# Shaping a minibinder against aspartate racemase

Let's begin with a phenylalanine. It sat on a helix of our target, a bacterial aspartate racemase, with side chains from a 90-residue minibinder gathered around its ring. Elsewhere in the site lay a hydrophobic hollow, bordered by polar and charged residues.

Here is the target: MKTIGLIGGTSWTSTIEYYRVLNEEVARRLGGLNCCQMVIYNVQFSELEGAMHSGRWDDAANILSTAAGKLQAAGADAVVMCSNLIHRMYDQVQGAVEVPVLHLGDALAADIKAKGYKKVALLGARHTMQETFYRGRIAEKSGAEILIPNDADCQYIDTAIFSRMCANVYLDEDRARFLSIIAELQAQGAEAVILGCTELPVLLPETPIPQLSSIDLHCLYAVNWAMAA

And here is the starting binder: MSAGQELFNSYFGPGTPERRLLDAALALAGDVARTSPDAAVRARARQKYRDIQRKYYMLLFDLENNDPEKYEIFLDFLRDVRDEFSPDAQ

The two are predicted to dock like this:
Amino acid sequence: MKTIGLIGGTSWTSTIEYYRVLNEEVARRLGGLNCCQMVIYNVQFSELEGAMHSGRWDDAANILSTAAGKLQAAGADAVVMCSNLIHRMYDQVQGAVEVPVLHLGDALAADIKAKGYKKVALLGARHTMQETFYRGRIAEKSGAEILIPNDADCQYIDTAIFSRMCANVYLDEDRARFLSIIAELQAQGAEAVILGCTELPVLLPETPIPQLSSIDLHCLYAVNWAMAA
Amino acid sequence: MSAGQELFNSYFGPGTPERRLLDAALALAGDVARTSPDAAVRARARQKYRDIQRKYYMLLFDLENNDPEKYEIFLDFLRDVRDEFSPDAQ
Repeated sequence: MKTIGLIGGTSWTSTIEYYRVLNEEVARRLGGLNCCQMVIYNVQFSELEGAMHSGRWDDAANILSTAAGKLQAAGADAVVMCSNLIHRMYDQVQGAVEVPVLHLGDALAADIKAKGYKKVALLGARHTMQETFYRGRIAEKSGAEILIPNDADCQYIDTAIFSRMCANVYLDEDRARFLSIIAELQAQGAEAVILGCTELPVLLPETPIPQLSSIDLHCLYAVNWAMAA
Repeated sequence: MSAGQELFNSYFGPGTPERRLLDAALALAGDVARTSPDAAVRARARQKYRDIQRKYYMLLFDLENNDPEKYEIFLDFLRDVRDEFSPDAQ
């Protein structure tokens, strides 16, 4: 298999999930003691934060681009950015290296296209649902329409994630409200729902339409790429 | 600098009391997660450390949509974590 480079530290806790899922997927496919061939470069999050904090987005992108360059020099055949939000800077990172940077949106799009979905709902933090760097890419690459809740429901969802789920508080009222929002999107033709953050599968163990897990699909996509001939 | 970035910096810019609170809450939870003799206490401290990181990450990537109320909710959470893991509580 080819070697996967991880840009980690964005945060380091999400990088642990990528590490786990990549290794579990390779072991599932190849069996025995097989694992994912990988190199990890953790960026210093305090430096990335400092650049973003001061509005220096070009400096933030340069930190990630430097990480990608180090991964390529270390023998990575492809690069994975281990957080949804840093894909805002994907174009600059890809431009800095010759190896492919495997976009999370492309991974979701590949699964959506393979399953033949025409419309898919997206739930997540407000930024994830409303910014076009993620949603627009999925739509373009899959040919599917990506549905988001109305503005009031997007705000509700963001508040529920931020104030409650990110403090490990999972309410039955939130579950019921999220299921109602999914049902409205289903009535608009949504055939599946992207759960765009790790808290949502905890709140929603079952939904009336299939769930698409961002990290699982990104890791699946990367392993597929690394095992292709 | 946008108005959202200026608001964020008024809360969490270098040298602010709010920034010191963030740093203190992370340090206290992180230390307890590493050093407590009680496994359940270590696990709870690790979870609170991750919760702080997760909340802060959401704030940082959504500067233009944040407001003072959202920042105050986060500060209340930070105070709760600081108080839970301060030496007086242990």

The binder's third helix did most of the touching, from that phenylalanine, target F162, to the hollow formed by target F45, M52 and L85. In each round, a script made one or more changes to the best design so far. However plausible they seem, the structures and binding effects that follow were all computed, never measured.

## 1. M58V/F61L

On the third helix, binder M58 rested against target I161 and F162. Binder F61 met target M52 and L85, its backbone hydrogen-bonding to target H127. Placed in the starting design, M58V/F61L shifted predicted binding unfavorably and was dropped. The variant could not be positioned reliably. Both side chains had shrunk, perhaps leaving gaps, but neither could be blamed alone.

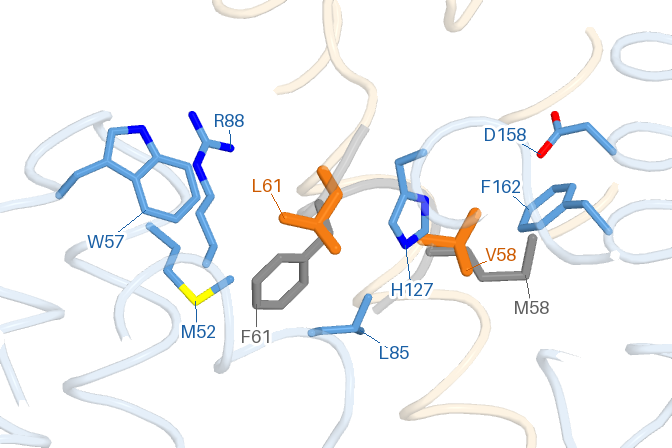
M58V/F61L, with old side chains in gray, new ones in orange, and target residues including M52, L85 and F162 in blue. Here and below, any dashes link polar atoms that lie close in one sampled model; the text counts only contacts that most of the models share.

## 2. R19Y/F61Y

Binder R19, on the second helix, formed a salt bridge with target E49, while binder F61 lay against target M52 and L85. Predicted binding by R19Y/F61Y trailed that of the start, which stayed in place. No dependable arrangement emerged. Losing a charge pair or burying a hydroxyl might each have been costly.

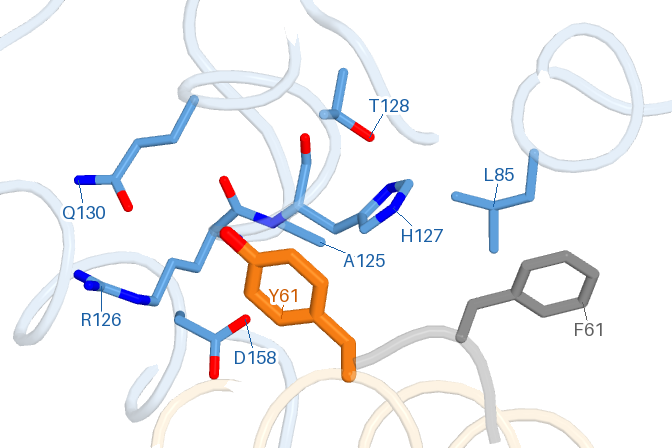
F61Y laid onto the earlier design's pose, near target L85, R126 and H127.

## 3. Y57R

Binder Y57, on the third helix, set its ring against target F45 and L85 and hydrogen-bonded to target S83 and the T10 backbone. Introducing Y57R lowered modelled binding, so tyrosine stayed. The binder's placement was uncertain, but a positive charge plausibly suited those greasy neighbors poorly.

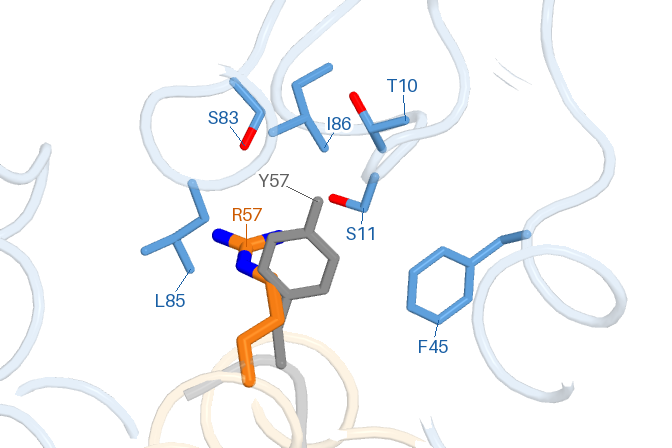
Y57R overlaid on the earlier pose, with target T10, F45, S83 and L85.

## 4. Q53F

One turn back, binder Q53 only grazed target W12 and T13. Predicted affinity after Q53F stood below that of the start, and the change was discarded. With no trustworthy geometry to inspect, we can only suppose that a rigid ring was awkward where a flexible, polar side chain had been.

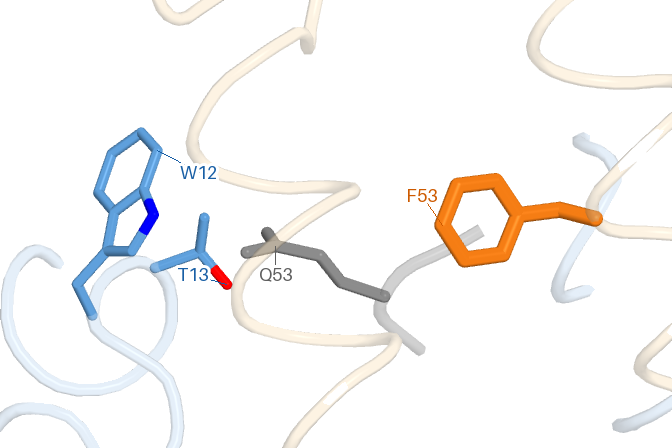
Q53F superimposed on the earlier pose, beside target W12 and T13.

## 5. D51S

Binder D51, also on the third helix, lay against target C166 and A167. D51S shifted computed binding strongly in the favorable direction, giving a new best design so far.

The serine hydrogen-bonded to the backbone of target C166. Farther off, binder Q5 bonded to the backbone of target M52 and H53, and binder Q47 reached target N168. A small hydroxyl probably suited this spot better than a carboxylate, which is costly to pull from water without a partner.

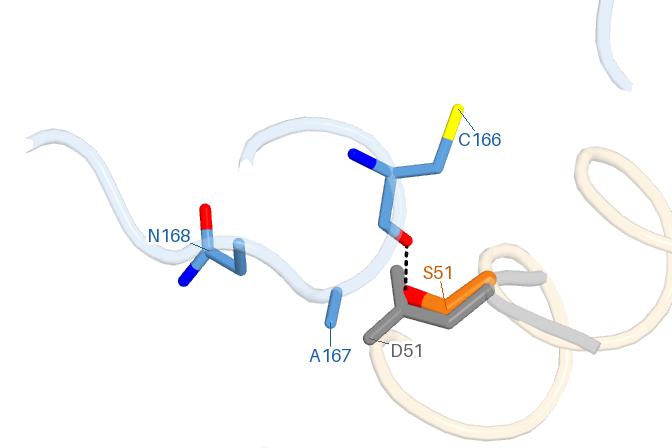
D51S beside target C166, A167 and N168.

## 6. Y57W

Binder Y57 now touched target T10, F45 and L85, still bonding to the T10 backbone. Predicted binding by Y57W fell behind that of the best design so far, and tyrosine remained. Tryptophan additionally reached target M52 and I86 but gave up the backbone bond, and hydrogen bonds from binder N9 and Y56 to target H53 also disappeared. Extra hydrophobic contact apparently did not repay those losses.

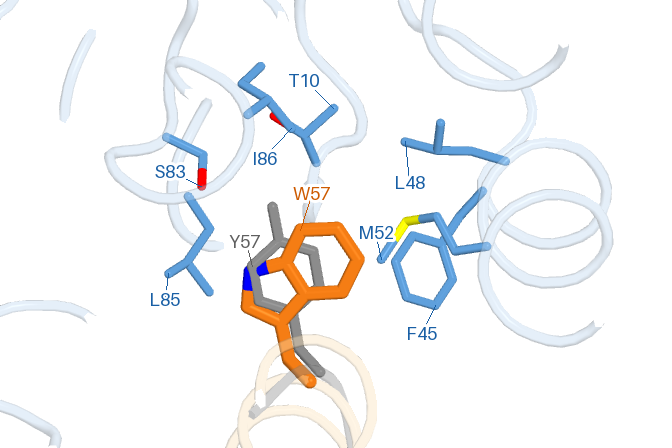
Y57W among target T10, F45, M52, L85 and I86.

## 7. Y56R/Y57T

Binder Y56 leaned on target F45 and E49 and hydrogen-bonded to target E49 and H53, while binder Y57 occupied the hollow. Introducing Y56R/Y57T sharply lowered expected binding, and the pair was rejected. Arginine made a salt bridge with target E49, but threonine scarcely reached target F45 and L85. Removing both rings likely cost more than the charge pair returned, though their shares could not be separated.

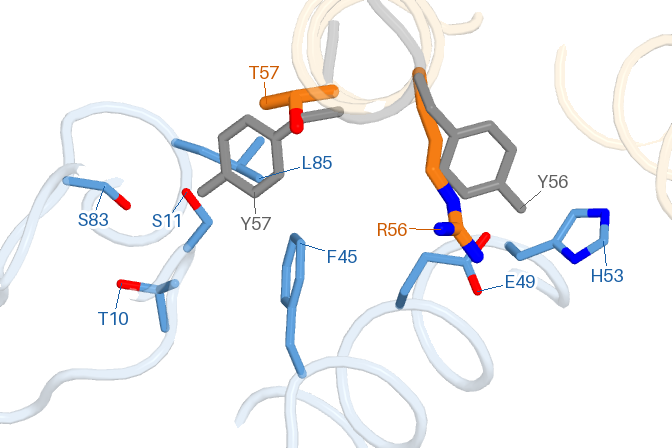
Y56R/Y57T with target T10, F45, E49, H53 and L85.

## 8. F61L

Binder F61 nestled against target M52, L85 and I86. Modelled affinity after F61L, this time alone, stood below that of the best design so far, so phenylalanine stayed. Leucine touched target L85 and H127 but let go of M52 and I86, and binder Q5 lost its bonds to the target backbone. The larger ring seemed to span the hollow better.

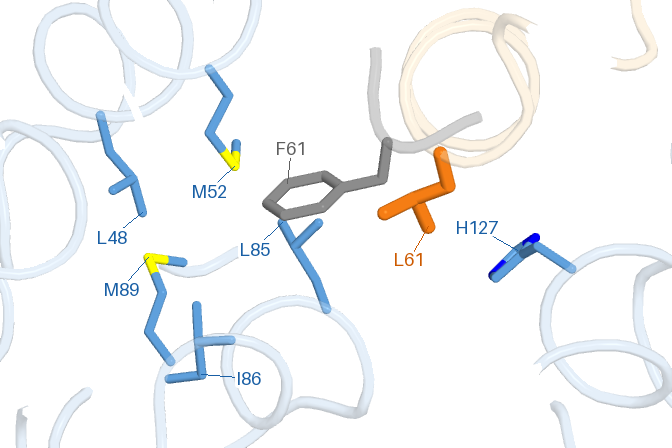
F61L amid target M52, L85, I86 and H127.

## 9. L60M/L63Y

Binder L60, on the third helix, contacted target F45, E49 and M52. In the following loop, binder L63 merely brushed target W57. Placed in the best design so far, L60M/L63Y shifted predicted binding favorably, and both changes were carried forward.

Methionine kept leucine's partners. Tyrosine settled against target M52 and W57 and hydrogen-bonded to the latter, while contacts around target H53 rearranged. That made tyrosine the likelier contributor, although this round could not establish it.

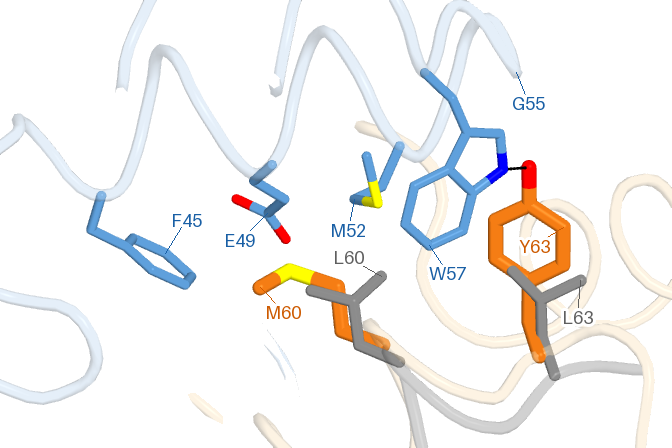
L60M/L63Y with target F45, E49, M52 and W57.

## 10. M58E

Binder M58 lay against the ring of target F162. Computed binding by M58E trailed far behind that of the best design so far, and methionine was retained. No convincing bound structure resulted. Presumably a negative charge was a poor substitute for a long, nonpolar chain beside that aromatic surface.

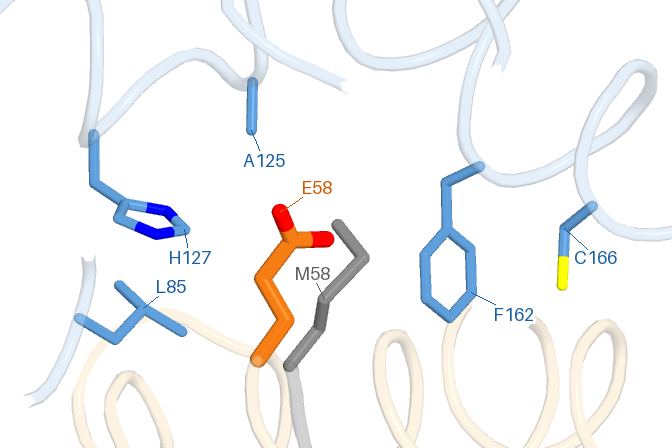
M58E near target L85, H127, F162 and C166.

## 11. Q53L/Y57L

By now, binder Q53 hydrogen-bonded to target S11 and T13. Binder Y57 bonded to the backbone of target G9 and touched target T10, S11 and F45. Introducing Q53L/Y57L greatly reduced predicted binding, and neither change survived.

Binder L53 met target W12, and binder L57 met target T10, F45 and L85. Leucine side chains cannot hydrogen-bond, so the pair probably left this polar stretch of the target short of partners.

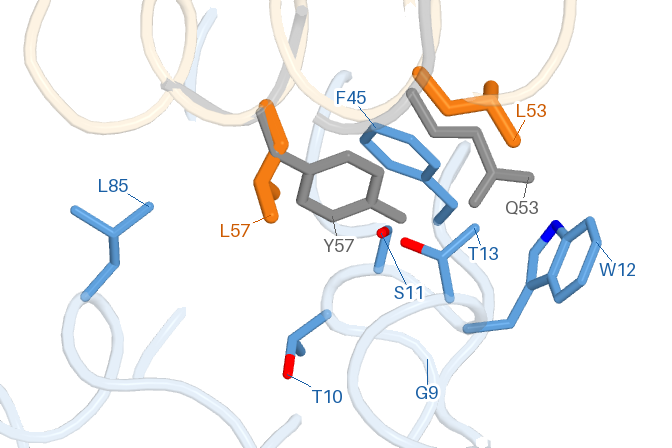
Q53L/Y57L alongside target G9, S11, W12, T13 and F45.

## 12. M60L

Binder M60 sat against target F45, E49 and M52. Expected affinity after M60L stood about level with that of the best design so far, which kept its methionine. Leucine touched the same residues, with some reshuffling around target H53. Either side chain apparently served, which pointed to L63Y as the source of the gain in round 9.

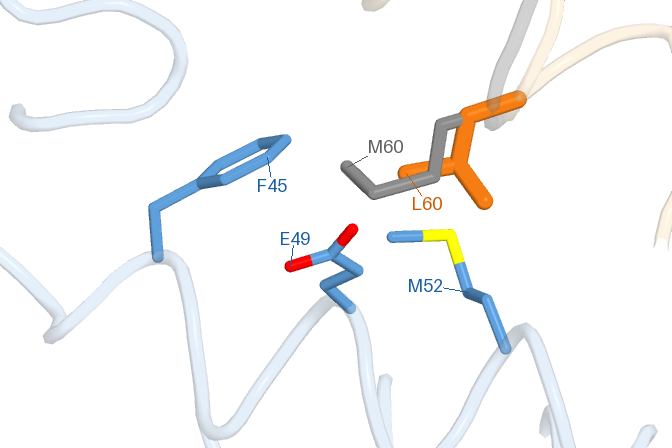
M60L against target F45, E49 and M52.

## 13. F8Q/I73M

Binder F8, on the first helix, rested on target H53, and binder I73, on the fourth, touched target S163. F8Q/I73M shifted modelled binding very unfavorably and was set aside.

Glutamine hardly reached target H53, while methionine met target F162. Binder Q5 and N9 lost hydrogen bonds to the target backbone, although the binder's own backbone found new ones to target H53. Losing the ring may have unsettled the first helix, but I73M could also have contributed.

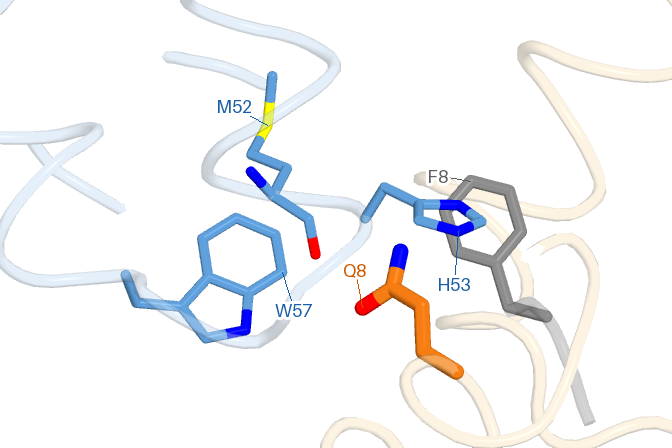
F8Q near target M52, H53 and W57.

## 14. K55M

Back on the third helix, binder K55 stretched along target F162, C166 and A167 and hydrogen-bonded to the F162 backbone. Predicted binding by K55M surpassed that of the best design so far, and the change was kept. Methionine still touched target F162 and C166, without the hydrogen bond or the A167 contact. It likely offered the nonpolar reach of lysine without the expense of partly burying a charge.

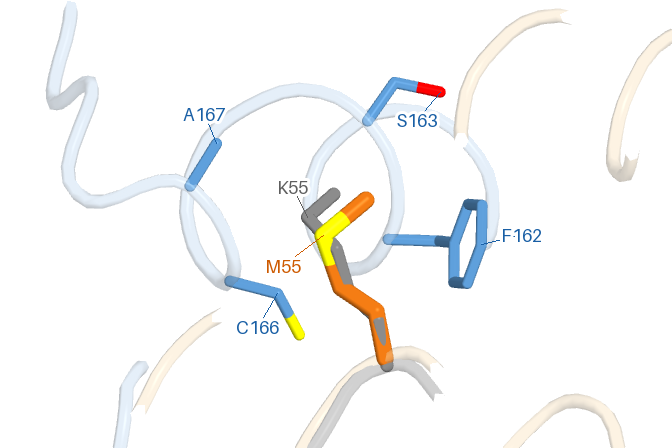
K55M beside target F162, C166 and A167.

## 15. S51L

Binder S51 held its hydrogen bond to the backbone of target C166. Introducing S51L lowered computed binding, so serine stayed. Leucine touched C166 without bonding to it, and binder Q47 parted from target N168. Taken with the earlier aspartate, this suggested a preference for a small, neutral hydrogen-bond donor.

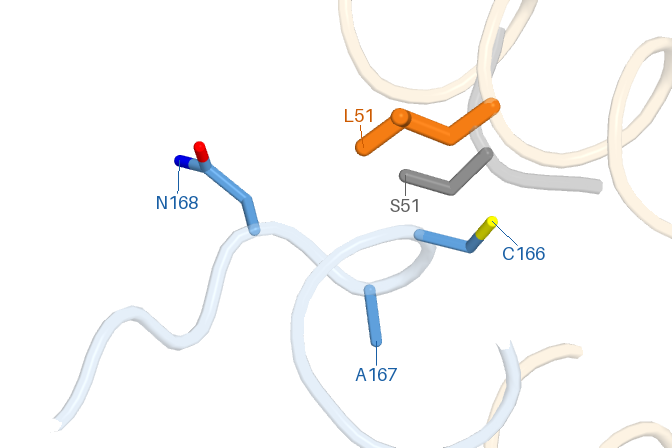
S51L next to target C166, A167 and N168.

## 16. R50S

Its neighbor, binder R50, leaned on target T13. Predicted affinity after R50S stood roughly level with that of the best design so far, which retained arginine. Serine made only glancing contact with T13, so the long side chain and its charge had apparently added little.

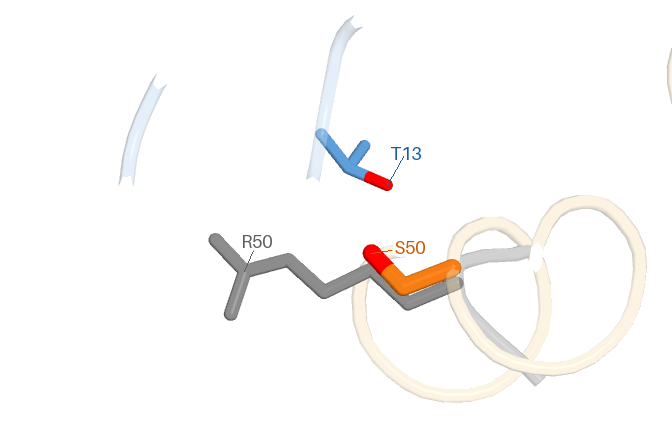
R50S beside target T13.

## 17. Q47H/Y63E

Binder Q47, on the third helix, touched target N168, while binder Y63 lay on target M52 and hydrogen-bonded to target W57. Placed in the best design so far, Q47H/Y63E shifted expected binding unfavorably and was not adopted.

Histidine found no lasting partner. Glutamate kept a bond to target W57 and added a salt bridge with target R88, but no longer covered M52. Binder Q5 and Q53 also lost hydrogen bonds. The new charge pair seemingly could not offset all this, though either change might have been responsible.

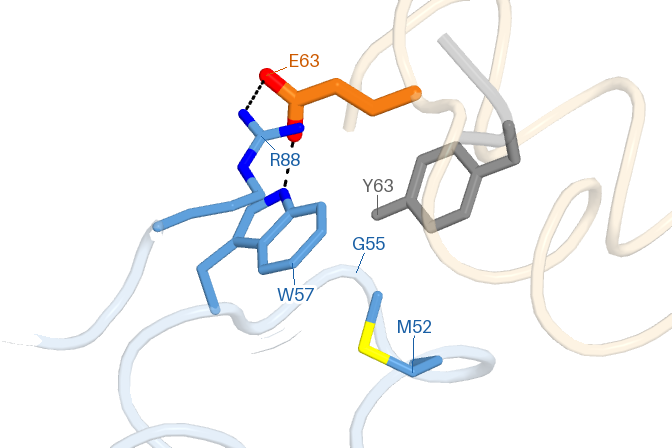
Y63E with target M52, W57 and R88.

## The overall best design

The best design carried D51S/K55M/L60M/L63Y. Its predicted binding was far better than that of the start, and its interface was modelled with confidence.

Here is its sequence: MSAGQELFNSYFGPGTPERRLLDAALALAGDVARTSPDAAVRARARQKYRSIQRMYYMLMFDYENNDPEKYEIFLDFLRDVRDEFSPDAQ

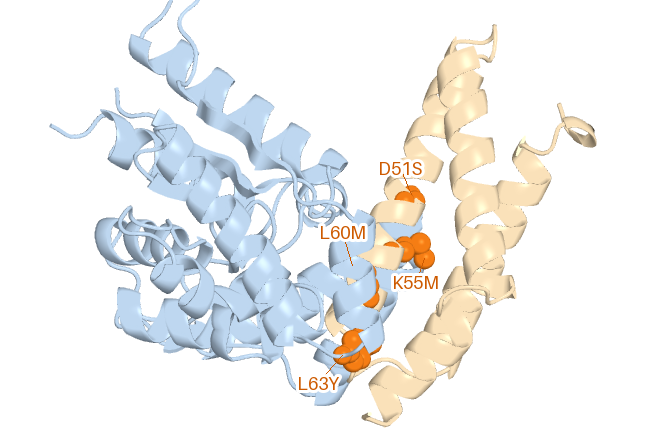
The whole final complex, with the target in pale blue, the binder in pale orange, and side chains differing from the start as orange spheres.

## What this target wants from a binder

At the center, the predictions favored aromatic residues on the binder's third helix. Tyrosine at 57 combined contact with target F45 and a hydrogen bond to the loop at target G9 and T10, while phenylalanine at 61 spanned target M52, L85 and I86. Just beyond the helix, they favored tyrosine at 63, against target M52 and W57.

Around target F162, where we began, they favored long, uncharged side chains, with methionine at binder 55 and 58, and a small donor, serine, at binder 51 for the backbone of target C166. Binder position 60 accepted leucine or methionine, and 50 accepted arginine or serine. Binder F8, R19 and Y56 looked worth keeping, though each was changed only in company.

As for what to avoid, the predictions went against the charges tried at binder 51, 55, 57 and 58, against bulky hydrophobic residues at 51 and 53, and against trimming the ring at 61 to leucine. At 57, they preferred tyrosine and its hydrogen bond even to the broader reach of tryptophan.